Scientist: The target is a protein annotated as "Sensors of blue-light using FAD", from Hymenobacter arizonensis.

Target sequence: MHHIVYSSRTIYPFNEADLKYLMNQWRAKNARLDVTGVLLYSEGDIMQVLEGPAAAVQGIFKTIAADVRHQAVIKLSDGPVQGRAFANWSMRFRAVDTDDFERFVQQTKAASQYGDTLAPLLEVFMAPEAW

Starting minibinder: MKKYSPKEIISLIEDYLRQIQELFDKVKGNITPENLAELKSLASKASELLAQGYSSPSMTDEQMQKVEGLTFRQHKLKRKIKKALQ

Predicted complex (target, then binder):
């Protein structure tokens, strides 16, 4: 079992139709490849967590890194994991404020292990966002 | 804190976001401290329900996709309001 966490910026911010289309595509691909994860979004900035078989996770990231629709792709974490944190989620989406997004990216960069990233990430999904 | 069913969560968020949009459209030319406080209160209520939605064990995949769309709508509304205050 393997994970990758990356950040990127889309060429332009999503509208609602873009979001629906892209999430359907990501979920379908993830389901086929036995990949699970989450996606955070803030004004065109993306942070995505992928969990699954090593070949699948690494192949998805390679496609993302080569995709001209993604700019400033930065791999924040890459390595083996004992088990999935998001086993029930082919891809779960949440939009967050820019300050929260930047804080989470910096927390992920500072983490020495994938496990240290999980609690802050789950909090993003489970706690009410302040104004 | 009251717990709502998946259908109730979605409907309440939709209603709060509608109220935010309507109030913002009415006042965006001259946002007062009182209007801003009301917008923030409505947004806080929607945020509490969004968090409840993400933690709800009984949401179907379809219902969660609606919650995800609603978090995106709230994000866009909050961004518009904050931009109007600049």
């Amino acid at each position: 079992m393997h994970h990758i966490v990356y950040s990127s910026r889309t060429i332009y911010p999503f509208n609602e139709a873009d979001l629906k289309y892209l999430m359907n595509q990501w979920r379908a691909k993830n389901a086929r490849l036995d990949v699970t994860g989450v996606l955070l979004y803030s004004e065109g900035d993306i942070m995505q967590v992928l969990e699954g078989p090593a070949a699948a996770v690494q192949g998805i990231f390679k496609t993302i890194a080569a995709d001209v629709r993604h700019q400033a792709v930065i791999k924040l974490s890459d390595g083996p994991v004992q088990g999935r944190a998001f086993a029930n989620w082919s891809m779960r989406f949440r939009a967050v404020d820019t300050d929260d997004f930047e804080r989470f990216v910096q927390q992920t960069k500072a983490a020495s292990q994938y496990g240290d990233t999980l609690a802050p990430l789950l909090e993003v999904f489970m706690a009410p966002e302040a104004w | 804190m009251k717990k709502y069913s998946p259908k109730e969560i979605i409907s309440l968020i939709e209603d709060y976001l509608r109220q935010i949009q309507e109030l913002f459209d009415k006042v965006k030319g001259n946002i007062t401290p009182e209007n801003l406080a009301e917008l923030k209160s409505l947004a806080s209520k929607a945020s509490e329900l969004l968090a409840q939605g993400y933690s709800s064990p009984s949401m179907t995949d379809e219902q969660m996709q609606k919650v995800e769309g609603l978090t995106f709508r709230q994000h866009k509304l909050k961004r518009k309001i904050k931009k109007a205050l600049q």

Every structure and binding outcome here is computed, not measured.

What does E68L/K82W do?

Colleague: Both sit on binder helix 3. E68 forms salt bridges with target R27 and R92 and hydrogen-bonds to the F93 backbone, while K82 pairs with target D97 and touches W131. The candidate ranks far worse, with no reliable bound structure. Losing charge pairs at both sites may be responsible.

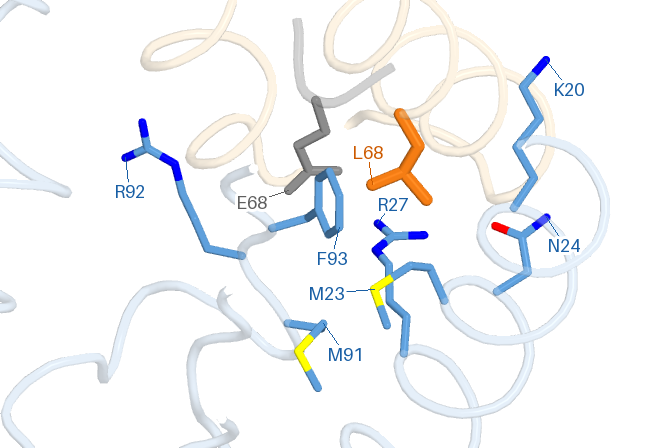
E68L near target R27, R92 and F93, with the old side chain gray, the new one orange and target residues blue. The close-ups each come from a single predicted structure, whose polar contacts are dashed; the text follows the consensus of the predictions, so the two can differ.

Scientist: What about A51V/Y54K, on helix 2?

Colleague: A51 touches target A127 and P128. Y54 lies against target R92, R94 and F125 and hydrogen-bonds to the F93 backbone. This is a poorer predicted binder. V51 keeps only P128, and K54 bonds to the A127 backbone but brings positive charge near R94. An aromatic ring probably suits this arginine-rich patch better.

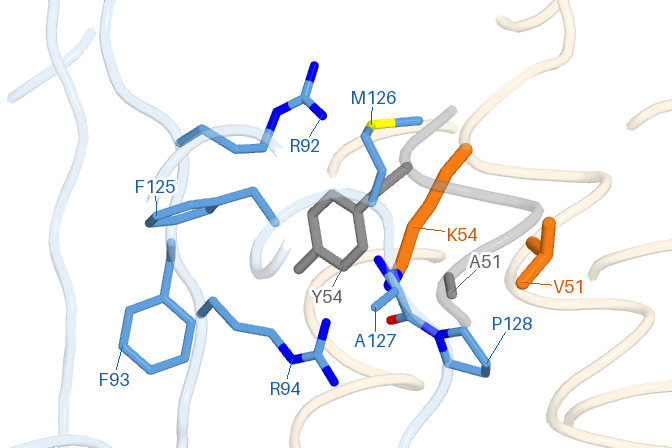
A51V/Y54K with target R92, R94, F125, A127 and P128.

Scientist: And G69M/Q74R, on helix 3?

Colleague: G69 only grazes target E16, and Q74 has no lasting contact. The pair is predicted to strengthen binding and becomes the parent. M69 rests against target E16 and L19, while R74 pairs with E129, replacing binder K78 there, and bonds to the W131 backbone. Either added reach could explain the gain.

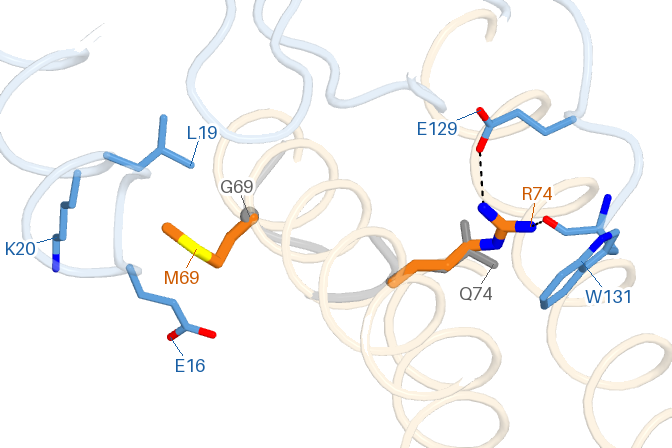
G69M/Q74R with target E16, L19, E129 and W131.

Scientist: How does E48D/F72L compare?

Colleague: E48, on helix 2, touches target P128. F72, on helix 3, sits among target F14, N15, E16, L19, Y41 and F93. The candidate ranks about level, so the parent stays. D48 hardly reaches P128, but L72 keeps all those neighbours except F93, suggesting this largely hydrophobic site needs no ring.

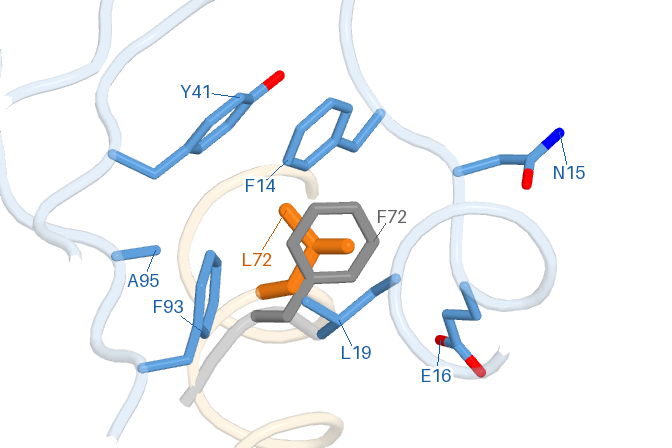
F72L among target F14, L19, Y41 and F93.

Scientist: What happens with A51L/R73S?

Colleague: A51 meets target A127 and P128, and R73, on helix 3, forms a salt bridge with target E16. Binding is predicted to weaken greatly. L51 adds M126, but S73 loses E16 and binder K40 leaves target W131. The missing charge pair may matter, as may extra bulk at 51.

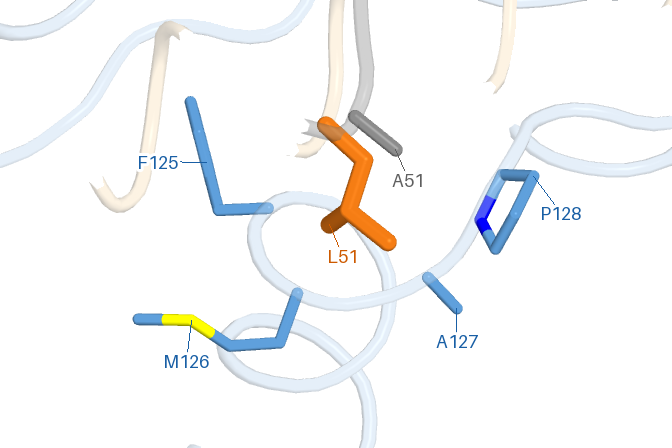
A51L beside target M126, A127 and P128.

Scientist: And S55R/R79V?

Colleague: S55, on helix 2, brushes target M126, and R79, on helix 3, pairs with target E43. Predicted binding is essentially unchanged. R55 bonds to the M126 backbone, while V79 touches E43 without a salt bridge. Gain and loss may cancel, or both may be minor.

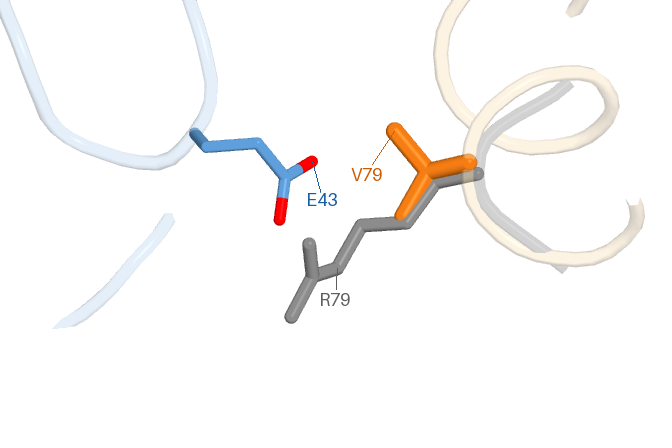
R79V beside target E43.

Scientist: What does E68A/F72S give?

Colleague: E68 bridges target R27 and R92, and F72 fills the site around target L19 and Y41. The result is a far poorer predicted binder, whose placement is uncertain. Such small side chains presumably give up both charge pairing and hydrophobic burial.

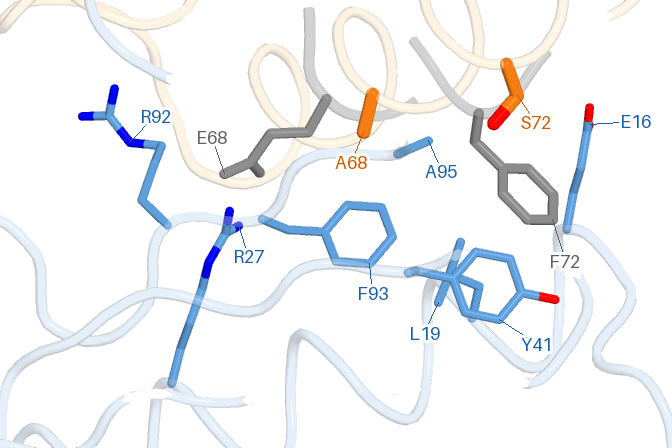
E68A/F72S with target L19, R27, Y41, R92 and F93.

Scientist: What about Q65R/R73K?

Colleague: Q65, on helix 3, scarcely reaches target R27, while R73 pairs with target E16. The ranking holds steady. R65 contacts R27 despite their like charges, and K73 touches E16 without the salt bridge, so that particular bridge seems dispensable.

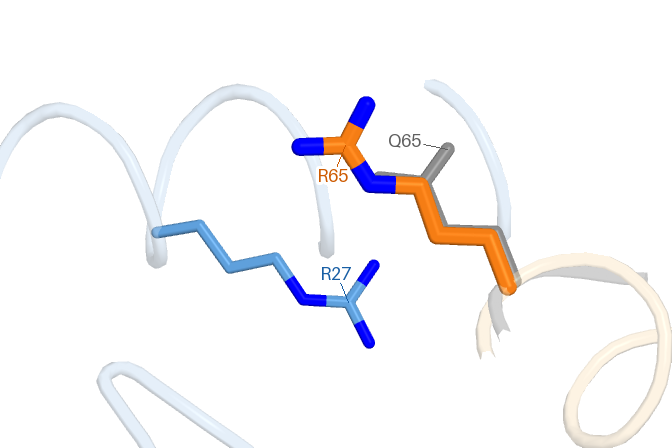
Q65R beside target R27.

Scientist: And M69G/K78E?

Colleague: M69 covers target E16 and L19. K78, on helix 3, pairs with target D97 and contacts W131, including its backbone. This ranks far worse. G69 loses its contacts, E78 keeps only a touch on W131, and binder R74 loses its backbone bond there. An acid near target D97 and E129 is plausibly repelled, though the glycine may contribute.

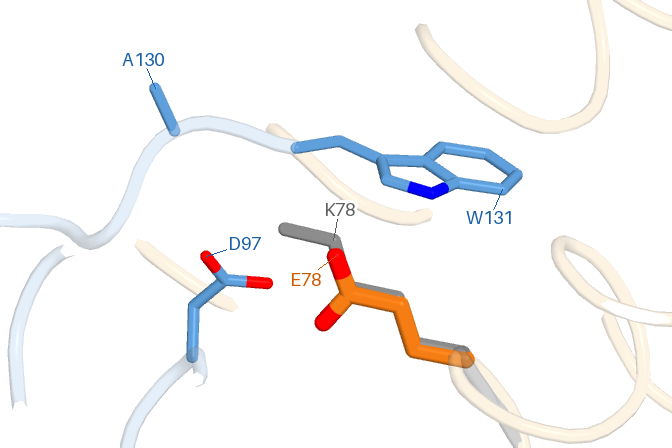
K78E with target D97, A130 and W131.

Scientist: How does D61E/F72L fare?

Colleague: D61, on helix 3, makes no persistent contact, and F72 occupies the site by target L19, Y41 and F93. This is a better predicted binder and the new parent. E61 forms salt bridges with target R27 and R92, and L72 touches E16, L19, Y41 and A95. Since F72L appeared earlier in a level candidate, glutamate's extra reach is the likelier cause, though it isn't tested alone.

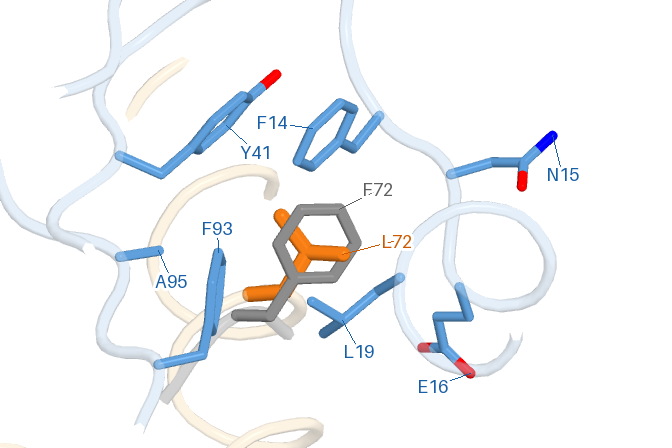
F72L with target E16, L19, Y41, F93 and A95.

Scientist: What about Q65Y/R74H?

Colleague: Q65 now rests against target R27, and R74 holds target E129 and the W131 backbone. The substitutions are predicted to weaken binding. Y65 touches target K20 instead, H74 only skims E129, and binder E61 loses its bridge to R27. The shorter, mostly neutral histidine probably cannot stand in for arginine.

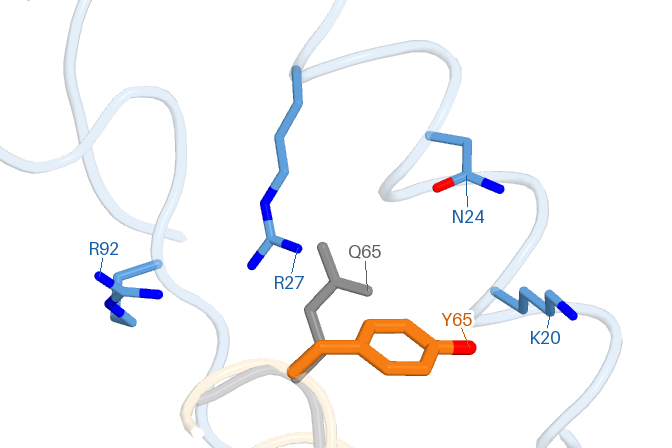
Q65Y near target K20, N24, R27 and R92.

Scientist: And E48W/M64R?

Colleague: E48 just brushes target P128, and M64, on helix 3, lies along target R92. The candidate ranks far worse. W48 meets P128, and R64 contacts R92 and adds a backbone hydrogen bond, but binder E61 loses its bridge to R92. Added positive charge may disturb that pairing, although the tryptophan could share the blame.

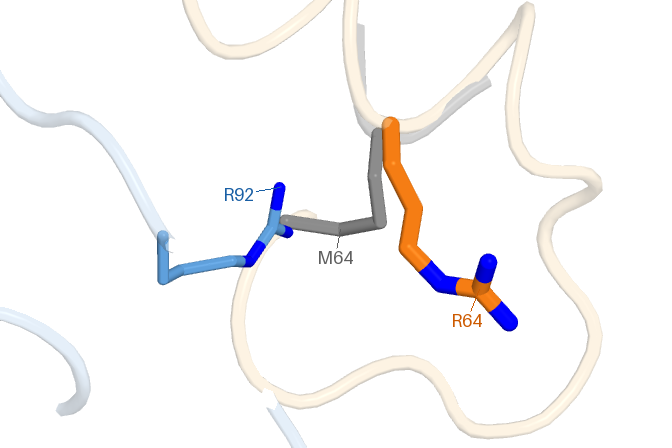
M64R beside target R92.

Scientist: What does M64F/Q65K do?

Colleague: M64 touches target R92, and Q65 touches target R27. It makes a poorer predicted binder. F64 keeps R92, while K65 bonds to target N24 but sits near the positive R27. Repulsion is a doubtful explanation, since arginine at 65 was tolerated, and the contacts leave the cause unclear.

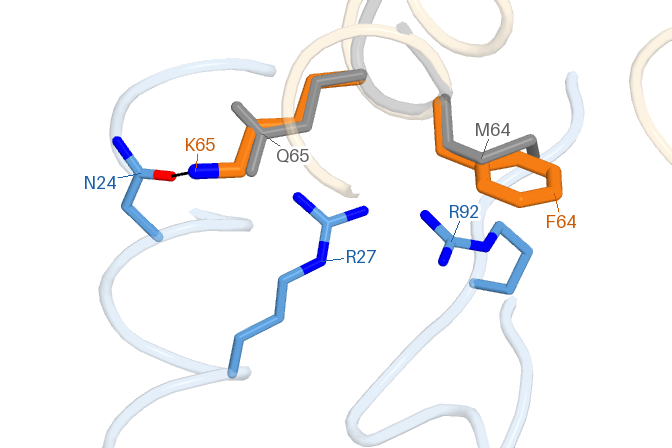
M64F/Q65K with target N24, R27 and R92.

Scientist: And R73L/R74P?

Colleague: R73 pairs with target E16, and R74 with target E129 and the W131 backbone. Predicted binding weakens sharply. L73 has no stable partner and P74 hardly meets W131. Both salt bridges are gone, and proline probably also distorts helix 3.

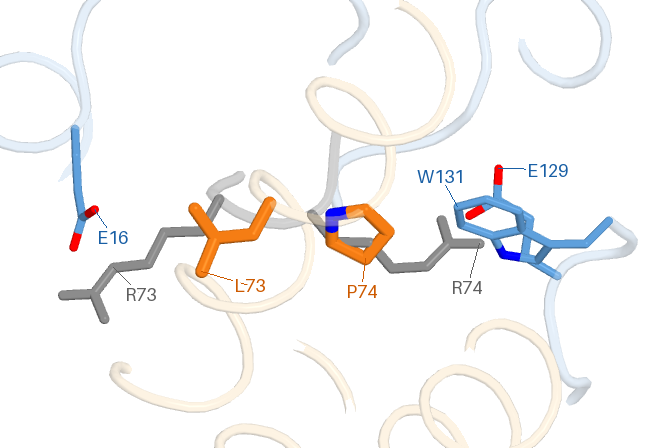
R73L/R74P with target E16, E129 and W131.

Scientist: How about E68D/L72F?

Colleague: E68 links target R27, R92 and the F93 backbone, and L72 sits by target L19 and Y41. This ranks worse. F72 regains its earlier neighbours. D68 still pairs with R27 but loses R92 and the backbone bond, and binder E61 also loses R92. Aspartate seems too short for this network.

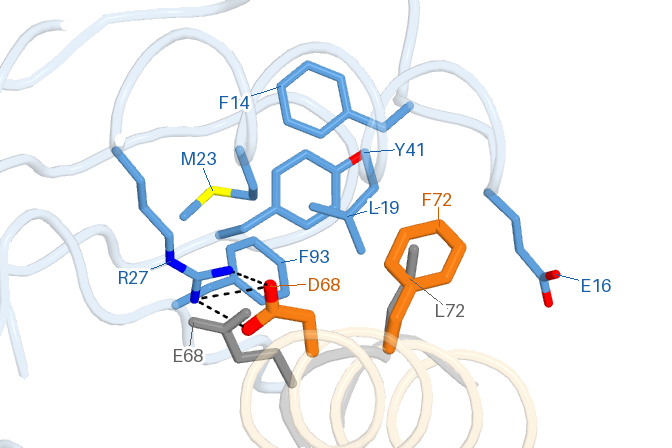
E68D/L72F with target L19, R27, Y41 and F93.

Scientist: What happens with M69G/T71N?

Colleague: M69 covers target E16 and L19. T71, on helix 3, touches target R94 and A95 and bonds to the A95 backbone. Predicted binding stays about the same. G69 makes only faint contact, and N71 keeps the backbone bond. Unless asparagine compensates, methionine matters little, which points toward R74 in the earlier gain and E78 in the earlier loss.

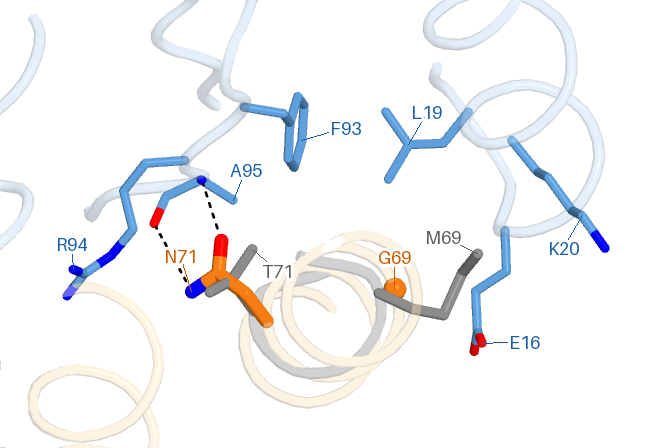
M69G/T71N with target E16, L19, R94 and A95.

Scientist: And S47R/T71E?

Colleague: S47, on helix 2, bonds to the backbone of target E129, and T71 to that of target A95. The candidate is a much poorer predicted binder. E71 keeps its bond and adds a salt bridge to target R94. R47 spreads over target P128, E129 and A130 without serine's bond, while binder K40 and S44 leave W131. Its bulk may displace the target's tail.

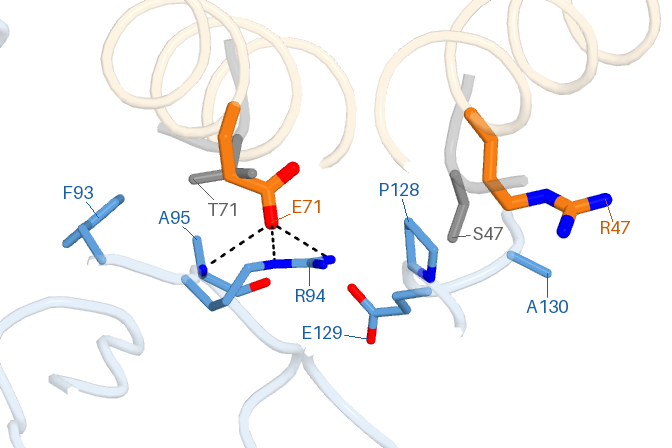
S47R/T71E with target R94, A95, P128, E129 and A130.

Scientist: What about M64Q/E68V?

Colleague: M64 lies along target R92, and E68 pairs with target R27 and R92. It ranks far worse. Q64 shifts to target W89 and the N88 backbone, V68 touches target L19, M23 and F93, and binder E61 loses R92. Hydrophobic contact apparently cannot replace the charge pairs.

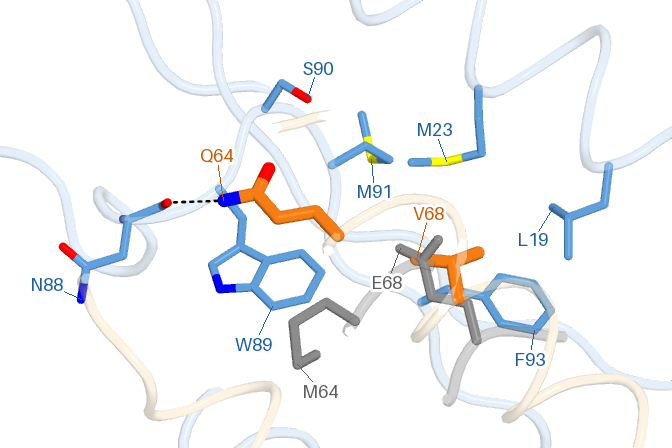
M64Q/E68V with target L19, M23, N88, W89 and F93.

Scientist: Which design is best overall?

Colleague: The one carrying D61E/G69M/L72 in place of the starting D61, G69 and F72, together with Q74R. It ranks far better than the start, and its interface is confidently predicted.

Its sequence is: MKKYSPKEIISLIEDYLRQIQELFDKVKGNITPENLAELKSLASKASELLAQGYSSPSMTEEQMQKVEMLTLRRHKLKRKIKKALQ

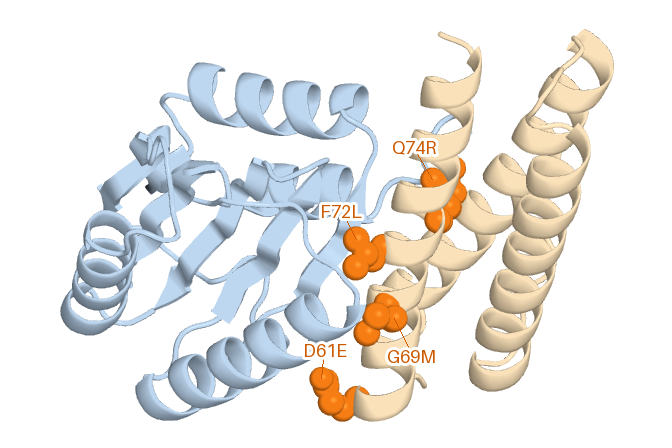
The final complex, with the target pale blue, the binder pale orange and side chains that differ from the start as orange spheres.

Scientist: So what does this target want from a binder?

Colleague: The predictions favor matched charges around a hydrophobic centre, mostly along helix 3, though paired substitutions make single assignments tentative. Glutamates at binder 61 and 68 reach target R27 and R92, and every candidate replacing E68 ranks worse. Binder R74, K78 and K82 suit the acidic tail region around target D97, E129 and W131, and arginine or lysine at 73 suits target E16.

Between them, leucine or phenylalanine at 72 fills the site by target L19 and Y41. Threonine or asparagine at 71 bonds to the A95 backbone, and H75, never varied, bonds to the backbone of target E43 and V96. On helix 2, the predictions favor Y54 against target R92 and R94, with small residues at 47 and 51.

They argue against positive charge at 54 or 64, an acid at 78, proline within helix 3, and bulk against the target's tail, even when it adds contacts.